A minibinder at the surface of a bacterial proteasome-type protease

The target, a bacterial proteasome-type protease or one domain of it, had this sequence: MTYCCALRLQDGLVFISDTRTNAGVDQISVFRKLYTFGKEGDRFIAIQTAGNLATTQAVIGHLRNQLTLQEQPNLYTVNTMFEVAQLVGRTLRKIIEDVTEDTQEQSNYYCSLIVGGQIGEAEMQLYNIYPQGNFICATKDTPFFQIGESKYGKPILDRALTYEMPLDEAVRCSLISFDSTLRSNVSVGLPLDTLIYRADSLKMPRGKRITHDDEYFQQISKQWSETLRRGLHEIPKPTEDYLE

The starting binder, 71 residues long, had this one: SKEIVEKLIEVAKELIKKYAGADISEFKVELFEDKDYGKYDLWANSSKYGLNIDLEYFDGELKIYVGQKEV

The predicted pose of the binder on its target:
């Protein structure tokens, strides 16, 4: 199972994905869910994936092949992030349609995608792409998307996240949303892949992998639990009629 | 560069031997190079061994993804 989260903020884009392993064996099992493309000084594009693995790999593979073979349109020849979303969405829809004409069976091959980035002097954009190839964009009022196992992280983001939030605070908020998900959903797990794109930088960030032994993530997990417990005790007691 | 590609193939061979006890010739291998960033991606997978390998080299770092499925 998967949890991917992406933010579009005034100062940048934040992408975080789990890599869930088959921890029941004496082996590391890590699946890639965050992919990047770009041309330094011109564009940055990130894609996050959830759902059917064969479908997600086919989408990424097709996009890569278009670039290698210089087929047009491709991720480097389109002029806008809207066109990036269109290309990715059409690629996804085509792949799903090619596996069967039966709409009911198509749902077995569904995946969800988040696509974000920046081209040239245009503003950063973030899209949630659905299996049918249609998509919606993030706004200042709804500055994030989630795909996969979003249930436990969404309340954190809904209450705390704002478009104007500084990137470091937004990263903390997002990591708390992942901590909540890891505690409540055994299908989502470390390591996490993270990527912070600064507005107008037009360069690929290095990113960071967060593993089980990451001291900062452990501190966030512990400190958030303590904060919640302390906050609970500080809330005034209910009126006596609640306790009857 | 050719040197980086050769290293990625070498790492893939080591992982295939470690997790499947097999030769890379039994795997479908795909390479993607983003020359502008100096970023390299290698996929190696086999349904026979239930093994998926994804390697990313960028900015001096190698990220390794090894996925196993029951066969």
């Amino acid at each position: 199972m998967t949890y991917c989260c992406a933010l579009r903020l005034q100062d940048g884009l934040v992408f975080i994905s789990d890599t869930r392993t088959n921890a029941g064996v004496d082996q590391i099992s890590v699946f890639r869910k965050l992919y990047t493309f770009g041309k330094e000084g011109d564009r940055f594009i990130a894609i996050q994936t959830a759902g059917n693995l064969a479908t997600t790999q086919a989408v990424i593979g097709h996009l890569r092949n278009q670039l290698t073979l210089q087929e047009q349109p491709n991720l480097y020849t389109v002029n806008t992030m809207f066109e990036v979303a269109q290309l990715v969405g059409r690629t996804l829809r085509k792949i799903i349609e090619d596996v069967t004409e039966d709409t009911q069976e198509q749902s077995n091959y569904y995946c969800s995608l988040i696509v974000g980035g920046q081209i040239g002097e245009a503003e950063m954009q973030l899209y949630n792409i659905y299996p049918q190839g249609n998509f919606i964009c993030a706004t200042k009022d709804t500055p994030f998307f989630q795909i996969g196992e979003s249930k436990y992280g969404k309340p954190i983001l809904d209450r705390a996240l704002t478009y104007e939030m500084p990137l470091d605070e937004a990263v903390r908020c997002s990591l708390i949303s992942f901590d909540s998900t890891l505690r409540s959903n055994v299908s989502v797990g470390l390591p996490l892949d993270t990527l912070i794109y600064r507005a107008d930088s037009l360069k690929m960030p290095r990113g960071k992998r967060i593993t089980h032994d990451d001291e900062y993530f452990q501190q966030i997990s512990k400190q958030w639990s303590e904060t919640l417990r302390r906050g609970l005790h500080e809330i005034p007691k209910p009126t006596e009629d609640y306790l009857e | 560069s050719k040197e980086i590609v050769e290293k990625l193939i070498e790492v893939a061979k080591e992982l295939i031997k470690k997790y499947a006890g097999a030769d890379i010739s039994e795997f479908k291998v795909e390479l993607f190079e983003d020359k502008d960033y100096g970023k390299y991606d290698l996929w190696a997978n086999s349904s026979k061994y239930g093994l998926n390998i994804d390697l990313e080299y960028f900015d001096g770092e190698l990220k390794i993804y090894v996925g196993q499925k029951e066969v």

The site combined the target's loop from Gln27 to Arg32, the following strand, a helix bearing Gln57, Arg64 and Leu67, and the stretch from Lys203 to Arg209. The binder met this arginine-rich surface with four strands and their loops. All structures and outcomes here were computed, so they are predictions of binding rather than measurements. Each mutant carried one change in the binder and was compared with the parent, the best design up to that point.

The first mutant was Asp41→Glu, in the binder's second strand. The aspartate formed salt bridges with the target's Arg32 and Arg64 and lay against Arg64. Predicted affinity fell. Glutamate kept the salt bridges but lost the packing, which suggests that the shorter acid fitted better between the arginines.

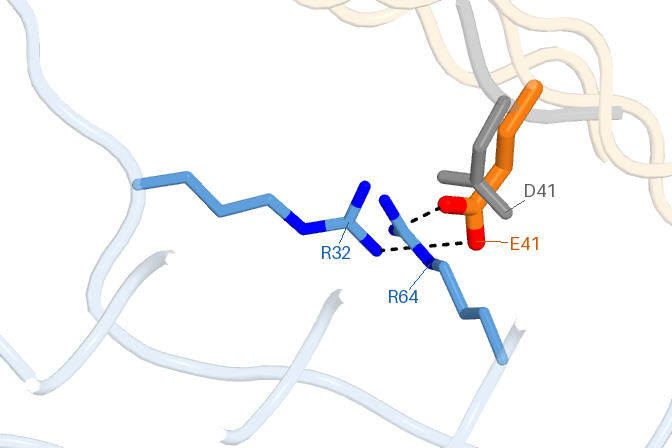
Asp41→Glu beside the target's Arg32 and Arg64, with the old side chain in gray, the new one in orange and target residues in blue. Here and below, any dashes link polar atoms that lie close in one sampled model; a bond that most other predictions lack is treated as absent in the text.

Gly67→Ser added a side chain in the fourth strand, where glycine only grazed the target's Ser29, Val30 and Phe31. The modelled interaction got stronger, and this mutant became the parent. Serine rested on Ser29 and Phe31, while the binder's Val66 packed against the target's Ile28 and its Gln68 made a backbone hydrogen bond to that residue. A small side chain probably filled spare room and helped the strand pair with the target's loop.

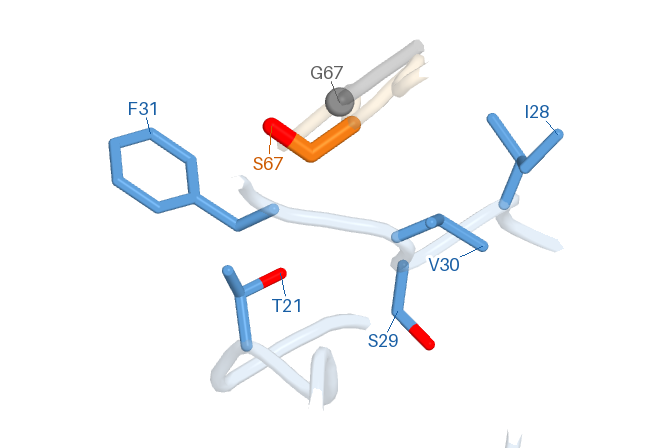
Gly67→Ser with the target's Ile28, Ser29, Val30 and Phe31.

In the first strand, Phe32→Asp replaced a ring that lay on Arg64 and Leu67 of the target's helix. The change was predicted to be strongly deleterious. Aspartate only brushed the target's Thr68. Even with an arginine nearby, a short acid apparently could not stand in for a broad nonpolar surface.

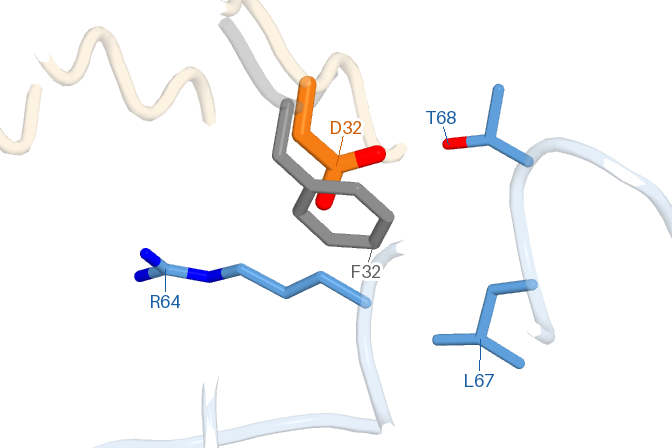
Phe32→Asp with the target's Arg64, Leu67 and Thr68.

Leu55→Trp enlarged a third-strand residue that had scarcely any contact with the target, only a trace with Arg32. The mutant came out far behind in the prediction. Tryptophan was just as remote, and the binder's Ser67 lost its packing on the target's Phe31. The contacts explain little, though the bulky ring may have disturbed the binder's own fold.

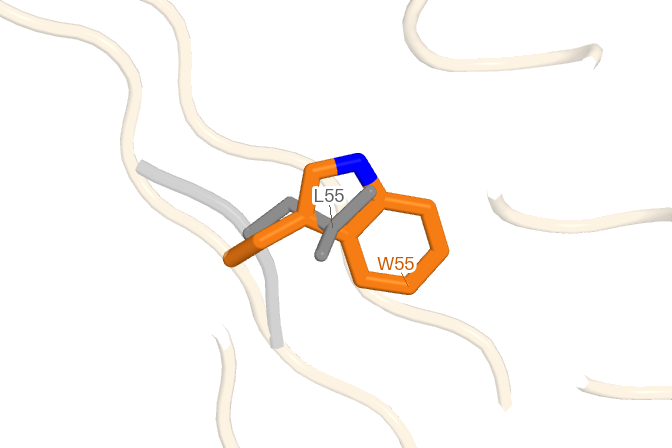
Leu55→Trp, with no target residue near enough to be drawn.

Glu61→Met removed a fourth-strand salt bridge to the target's Arg206. It was predicted to be neutral. Methionine packed against the arginine instead, and the binder's Asp59 gained a backbone hydrogen bond to it, which may have offset the lost charge.

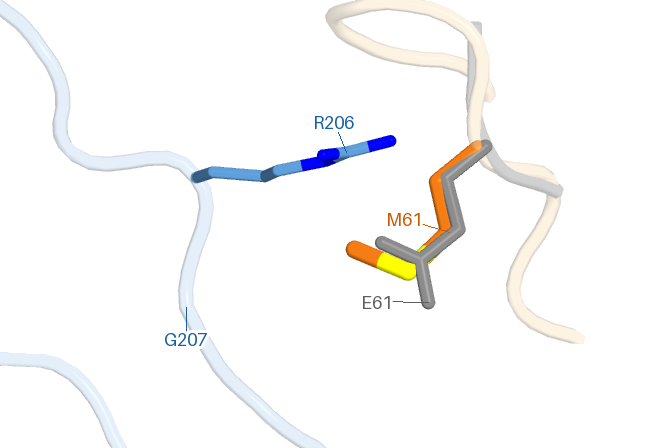
Glu61→Met with the target's Arg206 and Gly207.

Asp36→Glu lengthened an acid in the loop after the first strand, which made glancing contact with the target's Lys39 and Glu40. Predicted affinity stayed about level. Glutamate reached far enough to lie against Lys39, but this contact seemed to add little.

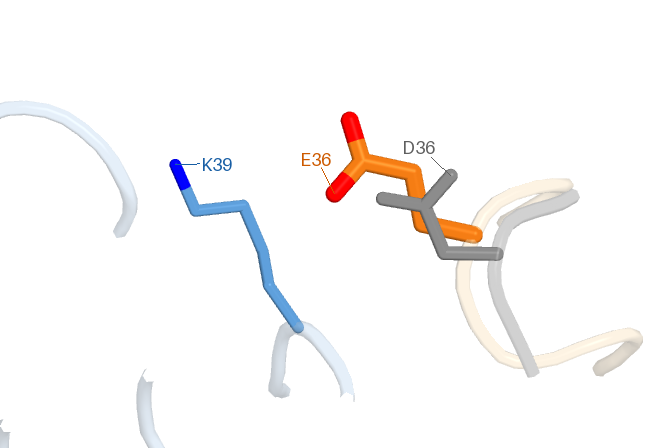
Asp36→Glu with the target's Lys39.

Asp59→Glu altered the loop between the third and fourth strands, where aspartate packed on the target's Arg206 and formed a salt bridge with it. The mutant came out even in the prediction. Glutamate hardly reached the arginine, implying that the bridge contributed little.

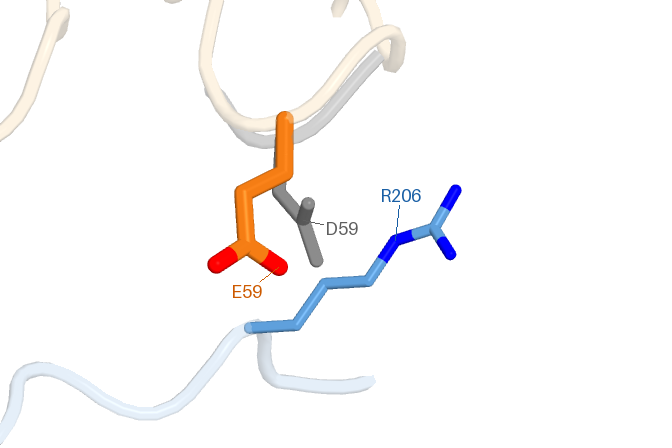
Asp59→Glu with the target's Arg206.

Asp54→Asn took the charge from a third-strand residue that lay against the target's Arg32 in a salt bridge. The modelled interface deteriorated sharply. Asparagine still hydrogen-bonded to Arg32, but the binder's Asn52 and Ser67 both lost their packing on the target's Phe31. Since the amide is nearly the same shape as the acid, the missing charge was the likely cause.

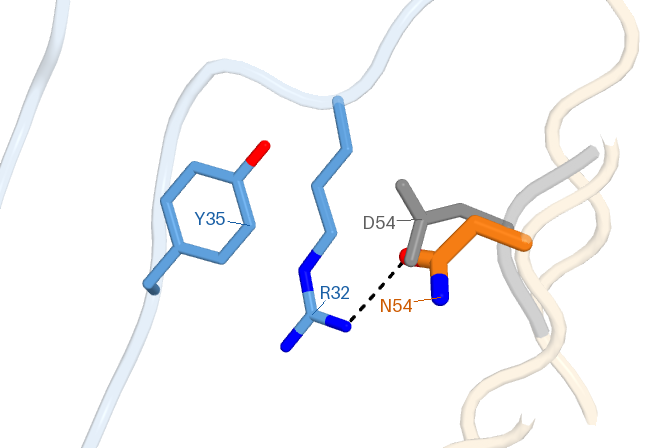
Asp54→Asn with the target's Arg32 and Tyr35.

Asp54→Ser put a smaller polar group in place of the same Arg32-bound aspartate. Predicted affinity fell, though less steeply than with asparagine. Serine made almost no contact with the arginine, and the binder's fourth strand lost its hold on the target's Ile28. Both results pointed to a need for negative charge. Serine's smaller penalty may reflect the extra packing that the binder's Trp43 found on the target's helix.

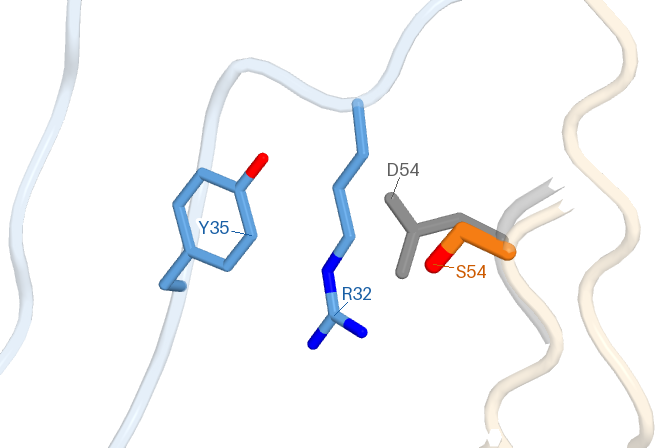
Asp54→Ser with the target's Arg32 and Tyr35.

Tyr65→His changed a fourth-strand ring that nestled among the target's Val30, Phe31, Arg32, Asp193 and Arg209 and hydrogen-bonded to Asp193. The modelled interaction got much weaker. Histidine formed hydrogen bonds with Asp193 and Arg209 but no longer packed on Phe31 or Asp193. Polar bonds apparently did not compensate for a smaller ring that filled the space less well.

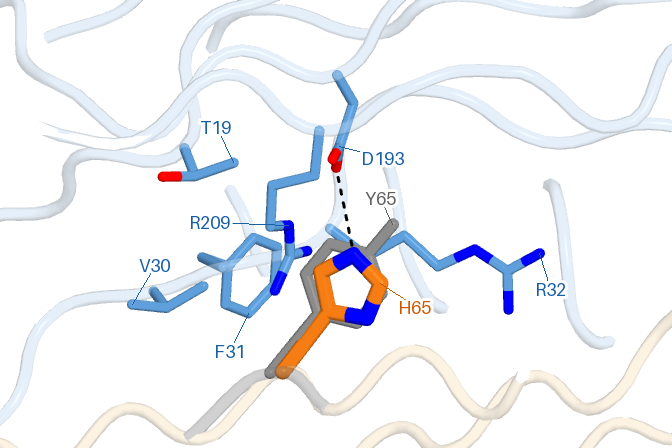
Tyr65→His with the target's Val30, Phe31, Arg32, Asp193 and Arg209.

Asp59→Ser returned to the loop aspartate paired with the target's Arg206. This change was predicted to be neutral. Serine made only slight contact with the arginine, and elsewhere the binder's Ser67 gained a hydrogen bond to the target's Thr21. As with glutamate, the salt bridge appeared dispensable.

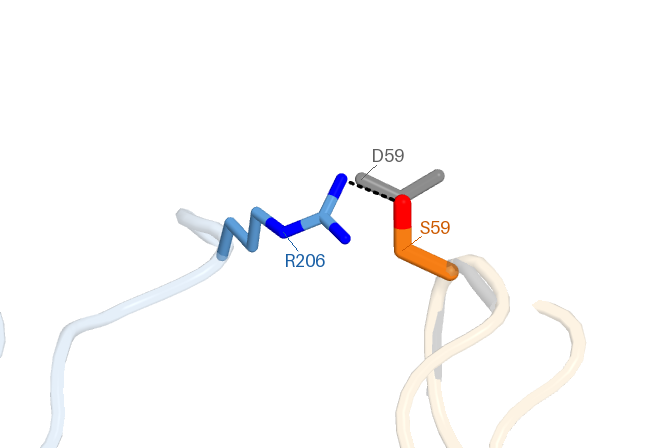
Asp59→Ser with the target's Arg206.

Tyr65→Gln exchanged the ring lodged between the target's Val30, Phe31, Arg32, Asp193 and Arg209 for a flexible amide. The mutant came out far behind in the prediction. Its position on the target was too uncertain for new contacts to be read. Together with histidine, it suggested that this spot needed tyrosine's large aromatic surface as well as any hydrogen bonding.

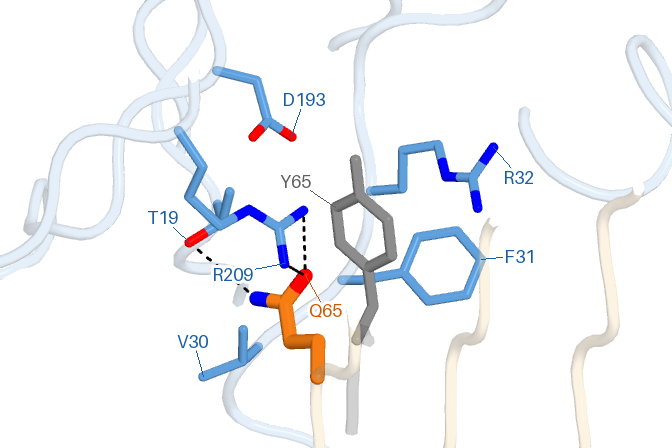
Tyr65→Gln with the target's Val30, Phe31, Arg32, Asp193 and Arg209.

Glu61→Gln neutralized the glutamate that bridged to the target's Arg206. The modelled interaction was essentially unchanged. Glutamine hydrogen-bonded to the arginine and lay against it, although the binder's Val66 and Gln68 lost their contacts with the target's Ile28. Like methionine, it indicated that a long uncharged side chain sufficed here.

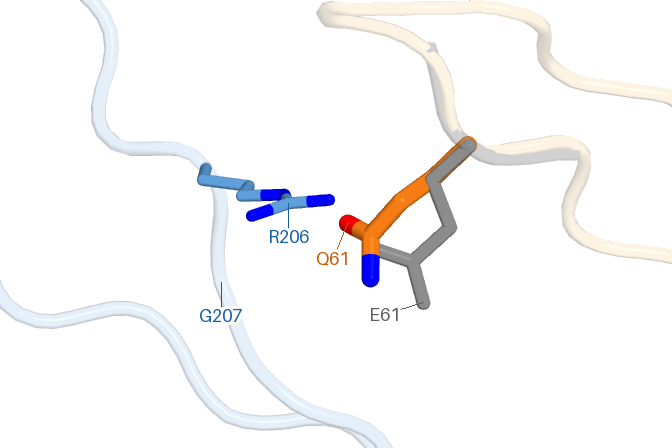
Glu61→Gln with the target's Arg206 and Gly207.

Asp34→Asn neutralized a first-strand aspartate that hydrogen-bonded to the target's Tyr76. The change was predicted to be beneficial, and this mutant, which retained Ser67, became the parent. Asparagine bonded instead to the backbone of the target's Gly38. The binder's Asp36 now bonded to the backbone of the target's Glu40, and its Phe58 packed on the target's Pro205, while its Tyr37 and Lys39 gave up some contacts. An amide can donate a hydrogen bond, unlike a charged carboxylate, and this may have let the adjoining loop settle more favorably.

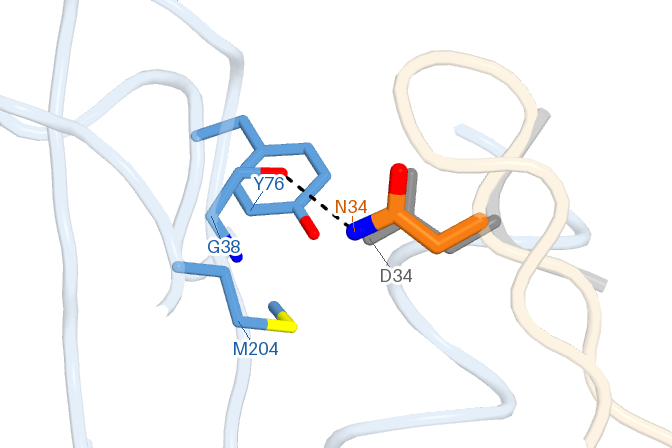
Asp34→Asn with the target's Gly38, Tyr76 and Met204.

Leu55→Met revisited the third-strand leucine that only skimmed the target's Arg32. Predicted affinity held steady. Methionine remained equally distant, while the binder's Tyr65 picked up contact with the target's Thr19. A flexible side chain near leucine's size presumably fitted where tryptophan had not.

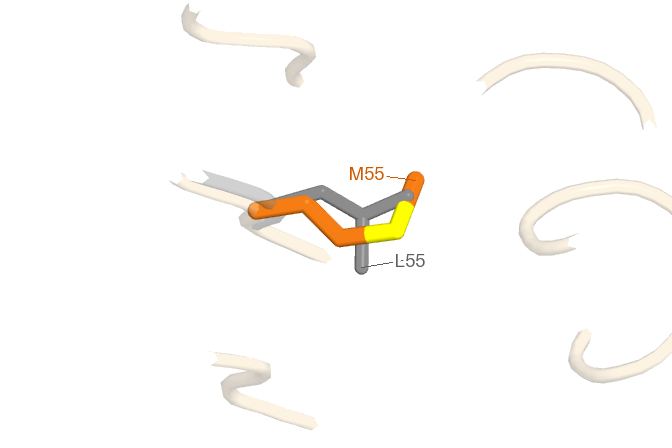
Leu55→Met, with no target residue close enough to appear.

Glu56→Arg reversed the charge of a third-strand residue that packed on the target's Arg32 and formed a salt bridge with it. Predicted affinity fell steeply. No reliable placement of the binder emerged, but the probable reason was that a long positive side chain now faced an arginine, turning attraction into repulsion.

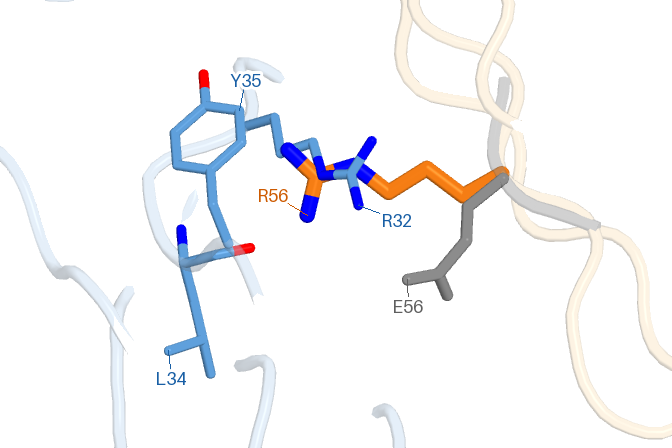
Glu56→Arg, laid onto the parent's pose, with the target's Arg32, Leu34 and Tyr35.

Phe32→Tyr added a hydroxyl to the first-strand ring, which in this parent lay on the target's Phe37, Arg64 and Leu67. The modelled interface neither improved nor deteriorated appreciably. Tyrosine stayed on Arg64 and traded the other packing for a hydrogen bond to the target's Asn65. Set beside aspartate, this suggested that an aromatic ring was the important feature.

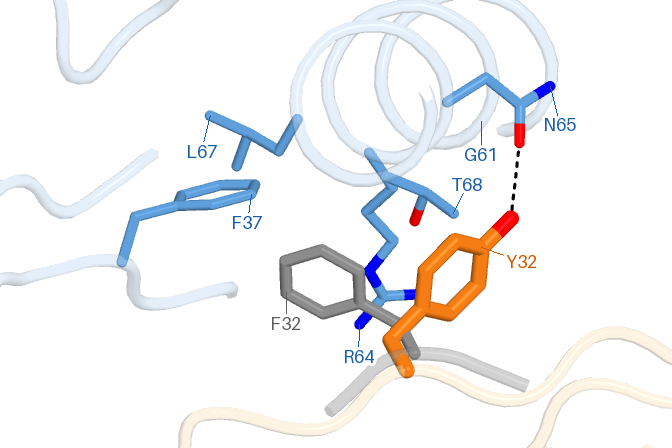
Phe32→Tyr with the target's Phe37, Arg64, Asn65 and Leu67.

The best design overall carried Gly67→Ser and Asp34→Asn. It came out far ahead of the starting binder in the prediction, with a confidently modelled interface, and had this sequence: SKEIVEKLIEVAKELIKKYAGADISEFKVELFENKDYGKYDLWANSSKYGLNIDLEYFDGELKIYVSQKEV

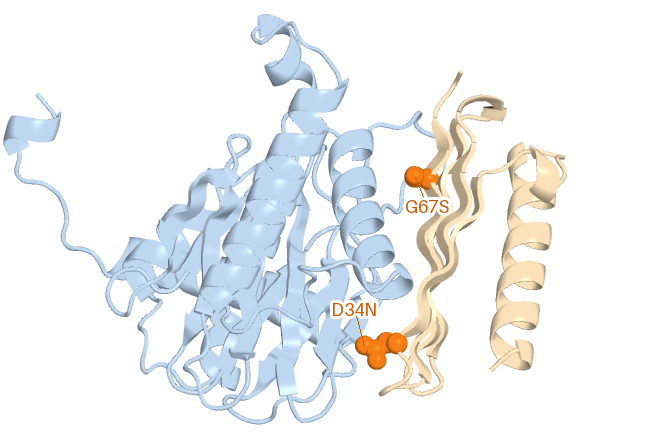
The final complex, with the target in pale blue, the binder in pale orange and the side chains that differ from the start as orange spheres.

For this target, the predictions favored acids around Arg32 and aromatic rings nearby. On the binder, that meant aspartate at 54, glutamate at 56, and aspartate rather than glutamate at 41, where the acid also met the target's Arg64. It meant tyrosine at 65, against the target's Phe31 and Asp193, and phenylalanine or tyrosine at 32, against the target's helix. Serine at 67 suited the pairing of the fourth strand with the target's loop, and asparagine at 34 suited the backbone of the target's Gly38. Binder positions 59 and 61, facing the target's Arg206, could each give up their charge singly, and position 36 accepted either acid. The changes to avoid, by these predictions, were neutralizing or reversing the acids facing the target's Arg32, replacing the rings at 32 or 65 with smaller polar groups, and putting a bulky ring at 55.